# Designing a minibinder for ribosomal protein S12

How does a small protein grip a surface where greasy and charged side chains lie side by side? The site considered here, on 40S ribosomal protein S12 from Synchytrium, is mostly helical and mixes leucines, a valine and a tyrosine with acidic and basic residues. A partner has to cover the hydrocarbon without stranding the charges.

The target sequence is: MADEHEEVGEDVVEVAADAPAGPMSVEDALQEVLKKALVHDGLARGLRECVKALDRRQAHLCVLIETCTEKEYVKLVEALCKEHNINLIKYSDAKKLGEWVGLCKIDKEGNARKVVGCSCVVVKDFGEESEAKNILLDYVSNK

The starting binder, 65 residues long, is: WSELELMFVRLMARAAYYLDDKELILVMKYYREKDPKKIRKILRKGMPKDIKKLAEEFLENMERQ

Backbone model:
Amino acid sequence: MADEHEEVGEDVVEVAADAPAGPMSVEDALQEVLKKALVHDGLARGLRECVKALDRRQAHLCVLIETCTEKEYVKLVEALCKEHNINLIKYSDAKKLGEWVGLCKIDKEGNARKVVGCSCVVVKDFGEESEAKNILLDYVSNK
Amino acid sequence: WSELELMFVRLMARAAYYLDDKELILVMKYYREKDPKKIRKILRKGMPKDIKKLAEEFLENMERQ
Repeated sequence: MADEHEEVGEDVVEVAADAPAGPMSVEDALQEVLKKALVHDGLARGLRECVKALDRRQAHLCVLIETCTEKEYVKLVEALCKEHNINLIKYSDAKKLGEWVGLCKIDKEGNARKVVGCSCVVVKDFGEESEAKNILLDYVSNK
Repeated sequence: WSELELMFVRLMARAAYYLDDKELILVMKYYREKDPKKIRKILRKGMPKDIKKLAEEFLENMERQ
């Protein structure tokens, strides 16, 4: 009988192709997707911009902070995503989300400073294709 | 979603083209508080006729609840 621990072992792909270094978590994939979209100017951030993007069917993905205290806002976003068949991801850390979507100042060393929390962001354009995008979209499809 | 909730979603989607974040937050607040008079005050300014009609239909439904 095979040892159960060995079967759960990490089967990281070690092929020398242009594969990403090691397996990428869903959170890492989300970060990369948002950063690529930000560089491509493909994000909508904040209440007004996100609602407009969702309504205009310009959104491919929506990220919403699950601890948002505005229940009517959460219902609004959920309803628009459902109506337009838009993938919705709930996340828990408003400050990390804010950093990833550029609600911060970047110093000369490339470090984020003065990060503003973000409750909702919409991806209108993913930018360049990436393994992160594939991982993230697989995750939301299986959810 | 109830009929009223769907009308609210429609109204907010249209209002987002004309109201800023602070005004939209107030509409949501007054919807939660069930205060259509305050919502009507926010929606009086700068709104096209078709959006004002949608708003009145929503507010009438809200008052029946």

All structures and all gains or losses in binding are computed, and none has been checked by experiment. Each mutant is made from, and compared with, the best design so far, called the parent.

Mutant 1. With R14K, A16D, M28V and Y31H, the binder is predicted to bind far worse. No reliable complex emerges, so only the old contacts offer clues. The parent's Ala16, in helix 1, rests against target Val51 while its backbone hydrogen-bonds to target Arg48, and aspartate may be uncomfortable so close to a valine. The other substitutions alter a salt bridge to target Asp55 and the packing of helix 2, so the cause cannot be singled out.

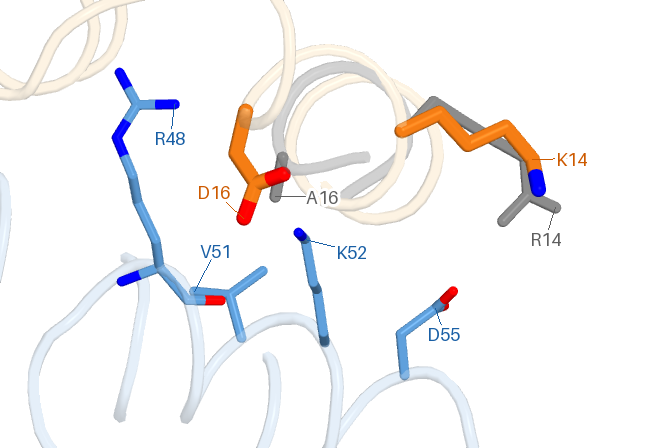
A16D and R14K near target Arg48, Val51, Lys52 and Asp55, with old side chains gray, new ones orange and target residues blue. Here and below, any dashes link polar atoms that lie close in one sampled model; the description keeps to bonds found in a majority of the models.

Mutant 2. M12W and Y17D sharply decrease predicted affinity, leaving the binder's placement uncertain. The parent's Tyr17 lies against target Lys52 and Arg56 and hydrogen-bonds to Asp55. Aspartate lacks that reach and could repel Asp55, while tryptophan may be too bulky where binder Met12 meets target Leu76.

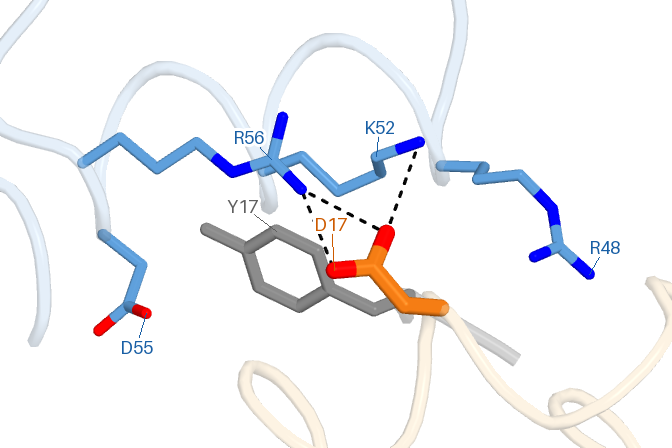
Y17D beside target Arg48, Lys52, Asp55 and Arg56.

Mutant 3. The pair D20N and I25L is predicted to bind better. In helix 2 of the binder, Ile25 only grazed target Leu47, whereas Leu25 packs against both Leu47 and Tyr73. Moving the branch point outward may help the side chain reach this hydrophobic patch. Binder loop residue 20 merely brushes target Arg48 before and after, making leucine the likelier contributor. This mutant becomes the parent.

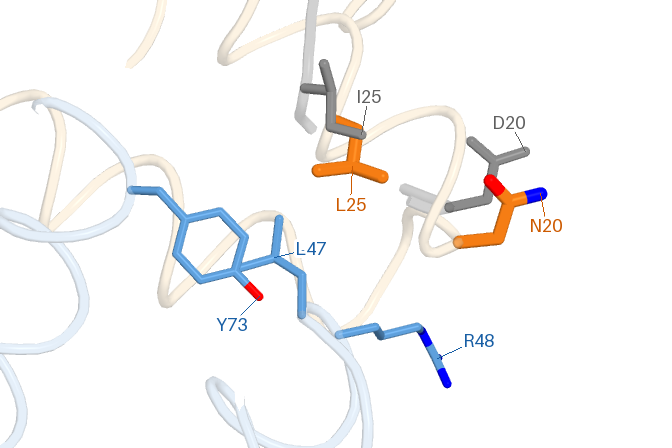
I25L and D20N with target Leu47, Arg48 and Tyr73.

Mutant 4. Predicted affinity falls steeply with W1L, M12Y, A16E and R32K. There is no trustworthy pose to inspect. In the parent, Trp1 covers target Glu78, Ala79 and Lys82, and Arg32 leans on target Glu72. Those contacts may suffer, but this mutant also enlarges binder residue 12 and again puts an acid at 16, next to target Val51.

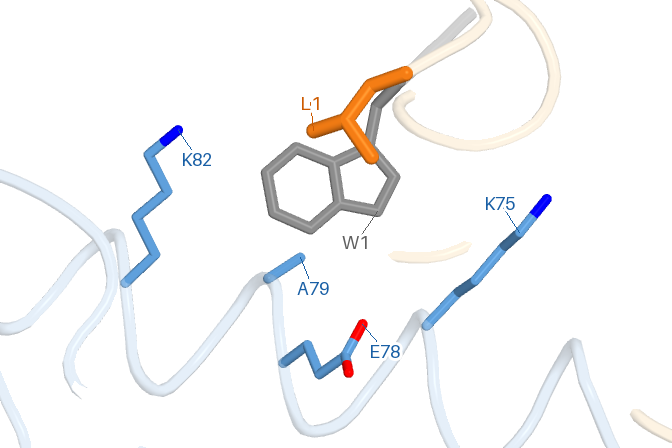
W1L laid onto the parent's pose, near target Lys75, Glu78, Ala79 and Lys82.

Mutant 5. L25F with M28S is predicted to bind much worse. Binder Met28 lay across target Leu47, Glu72 and Tyr73, a surface that the small, polar serine scarcely reaches. Binder Phe25 meets target Glu70 instead of Leu47 and Tyr73. New contacts form elsewhere, but they apparently cannot make up for uncovering the hydrophobic patch.

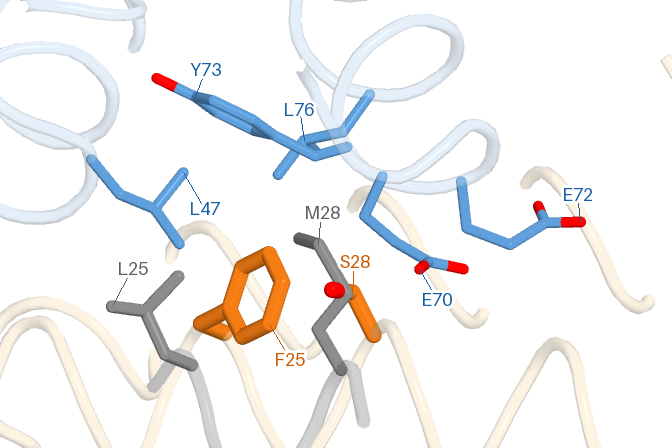
M28S and L25F facing target Leu47, Glu70, Glu72, Tyr73 and Leu76.

Mutant 6. A13T and K41R increase predicted affinity. Binder Ala13 sat almost out of reach of the target, and threonine now packs against its Val51 and Asp55. A methyl and a hydroxyl plausibly suit this half-greasy, half-polar spot. Binder residue 41, in helix 3, makes no lasting contact in either form. Although binder Trp1 lets go of target Lys82, and binder Met28 of target Leu47, both substitutions pass into the new parent.

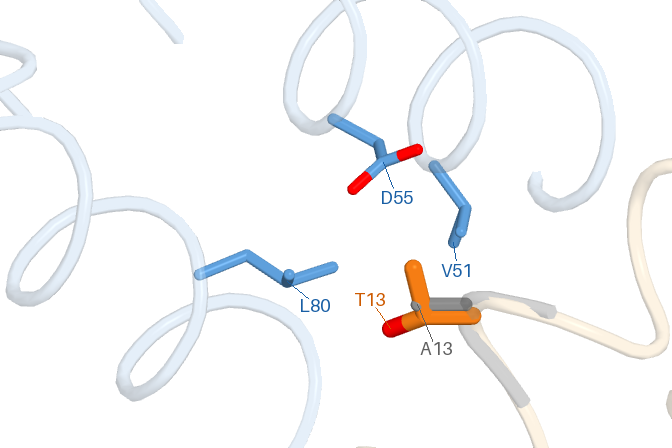
A13T next to target Val51, Asp55 and Leu80.

Mutant 7. Introducing E5D and D21F brings a large decrease in predicted affinity. The shorter acid at binder position 5 keeps its salt bridge to target Lys75, so suspicion falls on position 21. There the parent's aspartate accepts a hydrogen bond from the backbone of target Arg48, which phenylalanine cannot do. The ring settles on target Leu47 instead, and binder Leu25 loses its own hold on that residue.

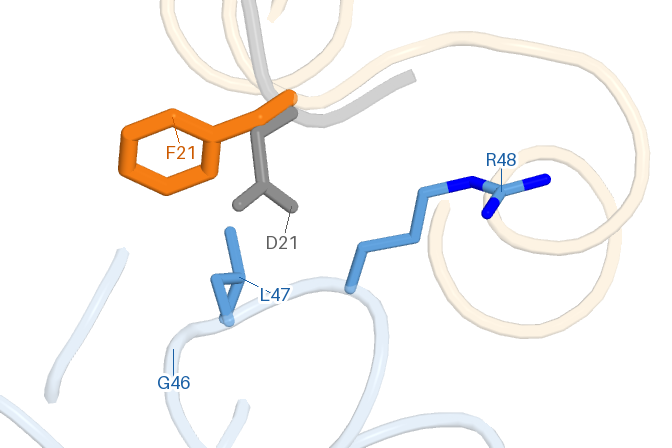
D21F beside target Gly46, Leu47 and Arg48.

Mutant 8. A16N plus L24S is predicted to bind far worse, with no dependable binding mode. Both parent residues meet target Arg48, Ala16 through its backbone and Leu24 by packing. Serine gives up most of that nonpolar surface, and asparagine may crowd target Val51.

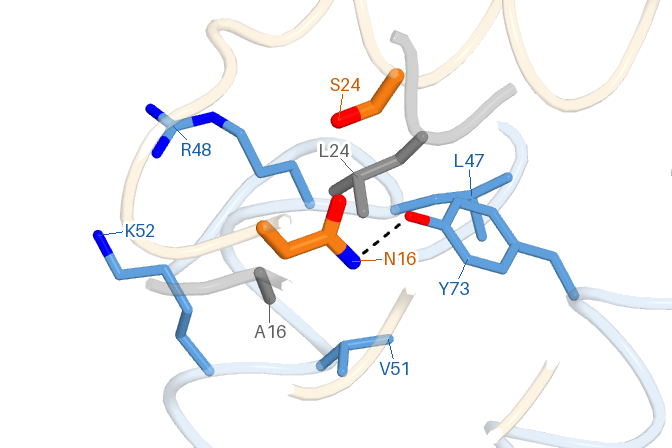
A16N and L24S around target Leu47, Arg48, Val51, Lys52 and Tyr73.

Mutant 9. Together, T13N, L24Q, L25I and Y31F greatly decrease predicted affinity. The complex is too uncertain to read. Polar amides replace the parent's side chains against target Val51 and Arg48, position 25 reverts to the isoleucine that hardly reached target Leu47, and the ring on target Glu72 loses its hydroxyl. Several small costs may be adding up.

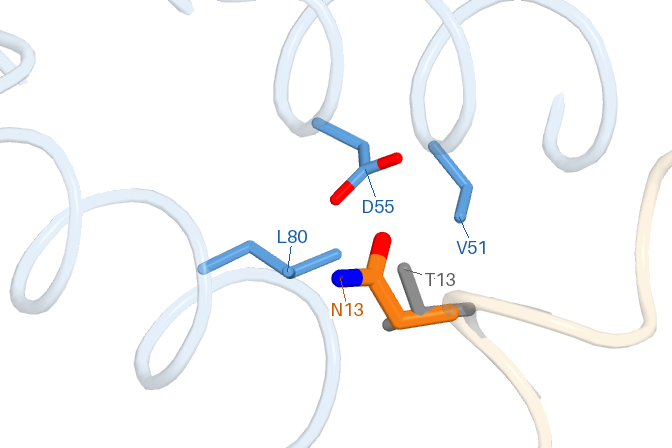
T13N laid onto the parent's pose, near target Val51, Asp55 and Leu80.

Mutant 10. A binder carrying V9F, T13V, N20W and M28F is predicted to bind much worse. Some contacts grow: binder Trp20 lies on target Arg48, and binder Phe28 adds target Leu47 and Glu70. However, binder Phe9 keeps only Leu76 of the target's Leu76 and Ala79, and binder Val13 trades target Val51 for Leu80. The binder's Met12 and Arg32 also lose their packing, so the extra bulk may disturb the overall fit.

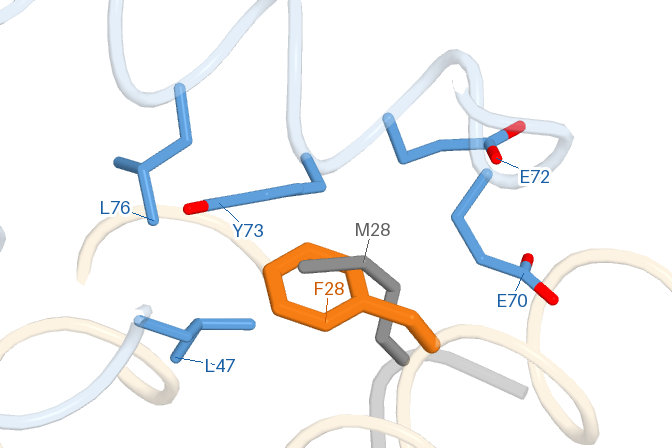
M28F with target Leu47, Glu70, Glu72, Tyr73 and Leu76.

Mutant 11. Predicted affinity plunges with A16Y, L24V, L25P and R32F, and the binder finds no convincing position. Proline probably disrupts helix 2 where it meets target Leu47 and Tyr73, and valine shortens the side chain on target Arg48. Tyrosine is also a large tenant for the space by target Val51, and phenylalanine removes a positive charge next to target Glu72.

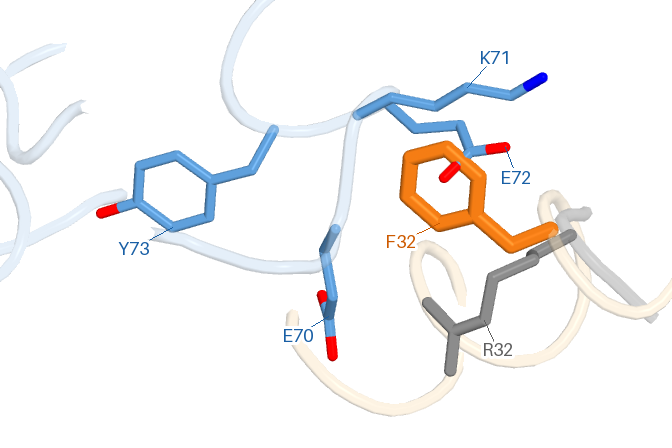
R32F laid onto the parent's pose, near target Glu70, Lys71, Glu72 and Tyr73.

Mutant 12. The set W1Q, E3L, V9I and M28F is predicted to bind better. Binder Ile9 and Phe28 keep their predecessors' partners, target Leu76 and Ala79 for the first and Glu72 and Tyr73 for the second, perhaps filling the space more fully. Binder residues 1 and 3 now have no stable contact, so Trp1 appears dispensable. Elsewhere, binder Phe8, Tyr17 and Asp21 gain contacts while Met12, Thr13 and Leu25 lose some, leaving the source of the gain unclear. Phe28 was also in mutant 10, so its company evidently matters. All four substitutions are carried forward.

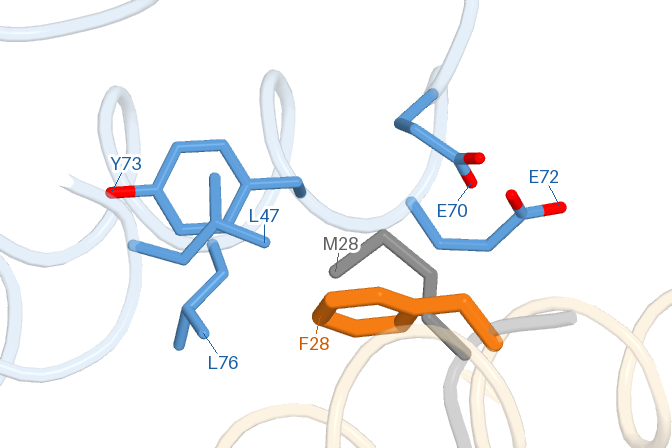
M28F against target Leu47, Glu70, Glu72, Tyr73 and Leu76.

Mutant 13. L19G and N61E decrease predicted affinity by a wide margin. The contacts at these positions do not explain it: binder residue 19 keeps its backbone hydrogen bond to target Arg48, and residue 61, in helix 4, stays clear of the target. Glycine may loosen the binder's loop, which would fit Asp21 slipping off target Leu47 and Arg32 no longer packing on target Glu72.

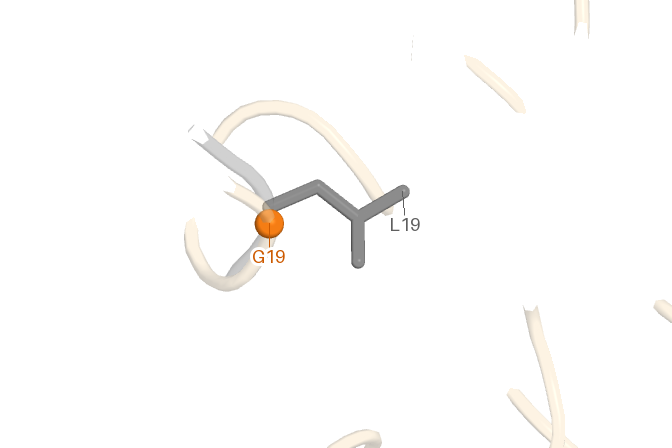
L19G in the binder, with no target residue near enough to be drawn.

Mutant 14. With E5S and Y17M, the design is predicted to bind far worse. Serine gives up the salt bridge to target Lys75. Methionine preserves the backbone hydrogen bond to target Arg48 but loses everything the tyrosine side chain did at target Lys52, Asp55 and Arg56. A ring tipped with a hydroxyl seems well matched to that charged cluster, though either loss could be costly.

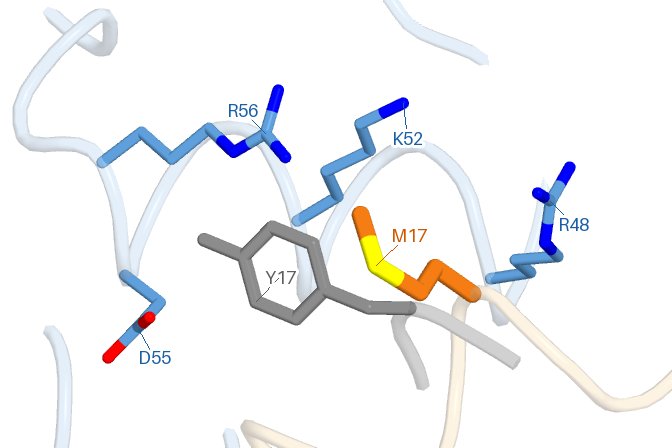
Y17M beside target Arg48, Lys52, Asp55 and Arg56.

Mutant 15. Pairing L19G with R32Y severely decreases predicted affinity, and no clear pose remains. The parent's Arg32 forms salt bridges with target Glu70 and Glu72, which neutral tyrosine cannot replace. Gly19 also appeared in mutant 13, so arginine's removal may be only part of the story.

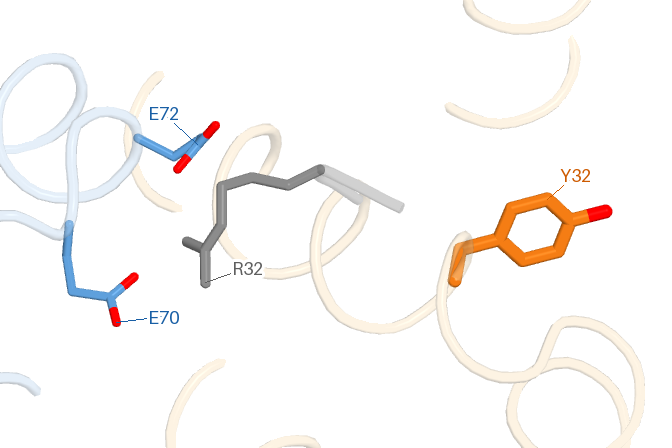
R32Y laid onto the parent's pose, near target Glu70 and Glu72.

Mutant 16. M12P and A16I yield a binder predicted to bind much worse, without a credible complex. The parent's Met12 has little contact to lose, but proline is likely to distort helix 1. Branched isoleucine may also be too large against target Val51, so even a hydrophobic replacement for binder Ala16 could be a poor fit.

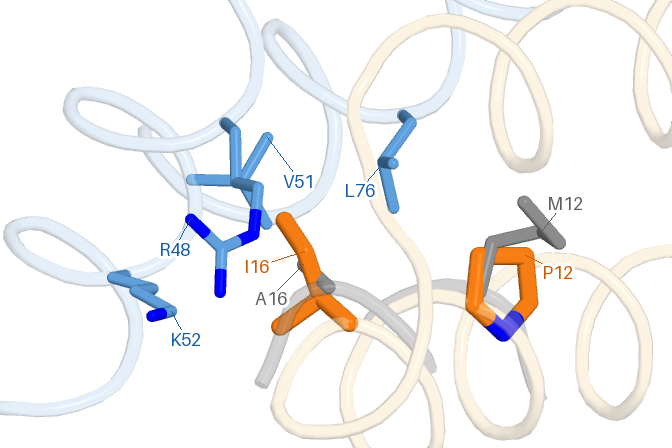
A16I and M12P near target Arg48, Val51, Lys52 and Leu76.

Mutant 17. F8R and R14T cause a large drop in predicted affinity. Binder Phe8 packed on target Glu72, and arginine instead forms a salt bridge and a hydrogen bond with it. Yet binder Arg32 loses its own bridge to Glu72, and binder Glu5 its bridge to target Lys75. The newcomer may be competing with established charge pairs. Binder residue 14 has no persistent contact before or after.

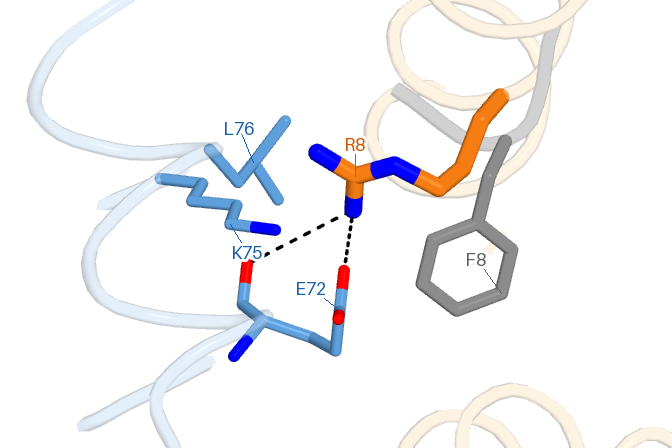
F8R with target Glu72, Lys75 and Leu76.

The best design is mutant 12, which carries W1Q, E3L, V9I, A13T, D20N, I25L, M28F and K41R. It is predicted to bind far better than the starting binder, with a confidently modelled interface.

Its sequence is: QSLLELMFIRLMTRAAYYLNDKELLLVFKYYREKDPKKIRRILRKGMPKDIKKLAEEFLENMERQ

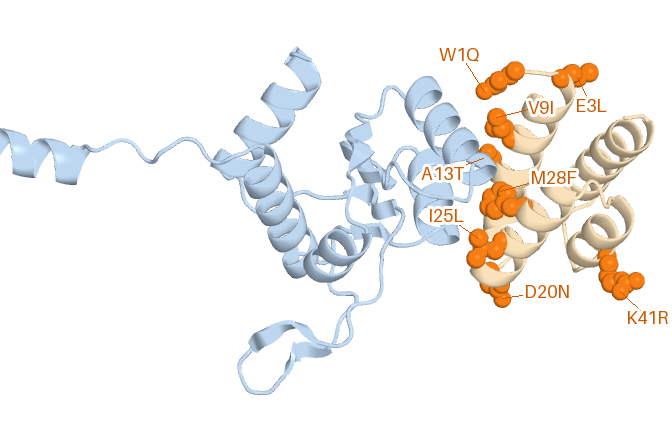
The final complex, with the target pale blue, the binder pale orange and side chains that differ from the start as orange spheres.

What does this target want? Substitutions always came in groups, so individual preferences are inferences. The predictions favor a binder that surrounds target Arg48 with backbone hydrogen bonds from positions 16, 17 and 19, an aspartate at 21 and a leucine at 24. Along helix 1, they favor isoleucine at 9 for target Leu76 and Ala79, threonine at 13 by target Asp55, a small alanine at 16 against target Val51, and tyrosine at 17 across target Lys52, Asp55 and Arg56.

In helix 2, the favored side chains are leucine at 25 for target Leu47 and phenylalanine at 28 for target Glu72 and Tyr73, with binder Phe8 and Tyr31 also packing on Glu72. Two charges complete the predicted interface, binder Glu5 for target Lys75 and binder Arg32 for target Glu70 and Glu72. The predictions argue against enlarging Ala16, putting proline in the helices or glycine at 19, swapping packing residues for polar ones, and adding bulk or charge that displaces existing contacts.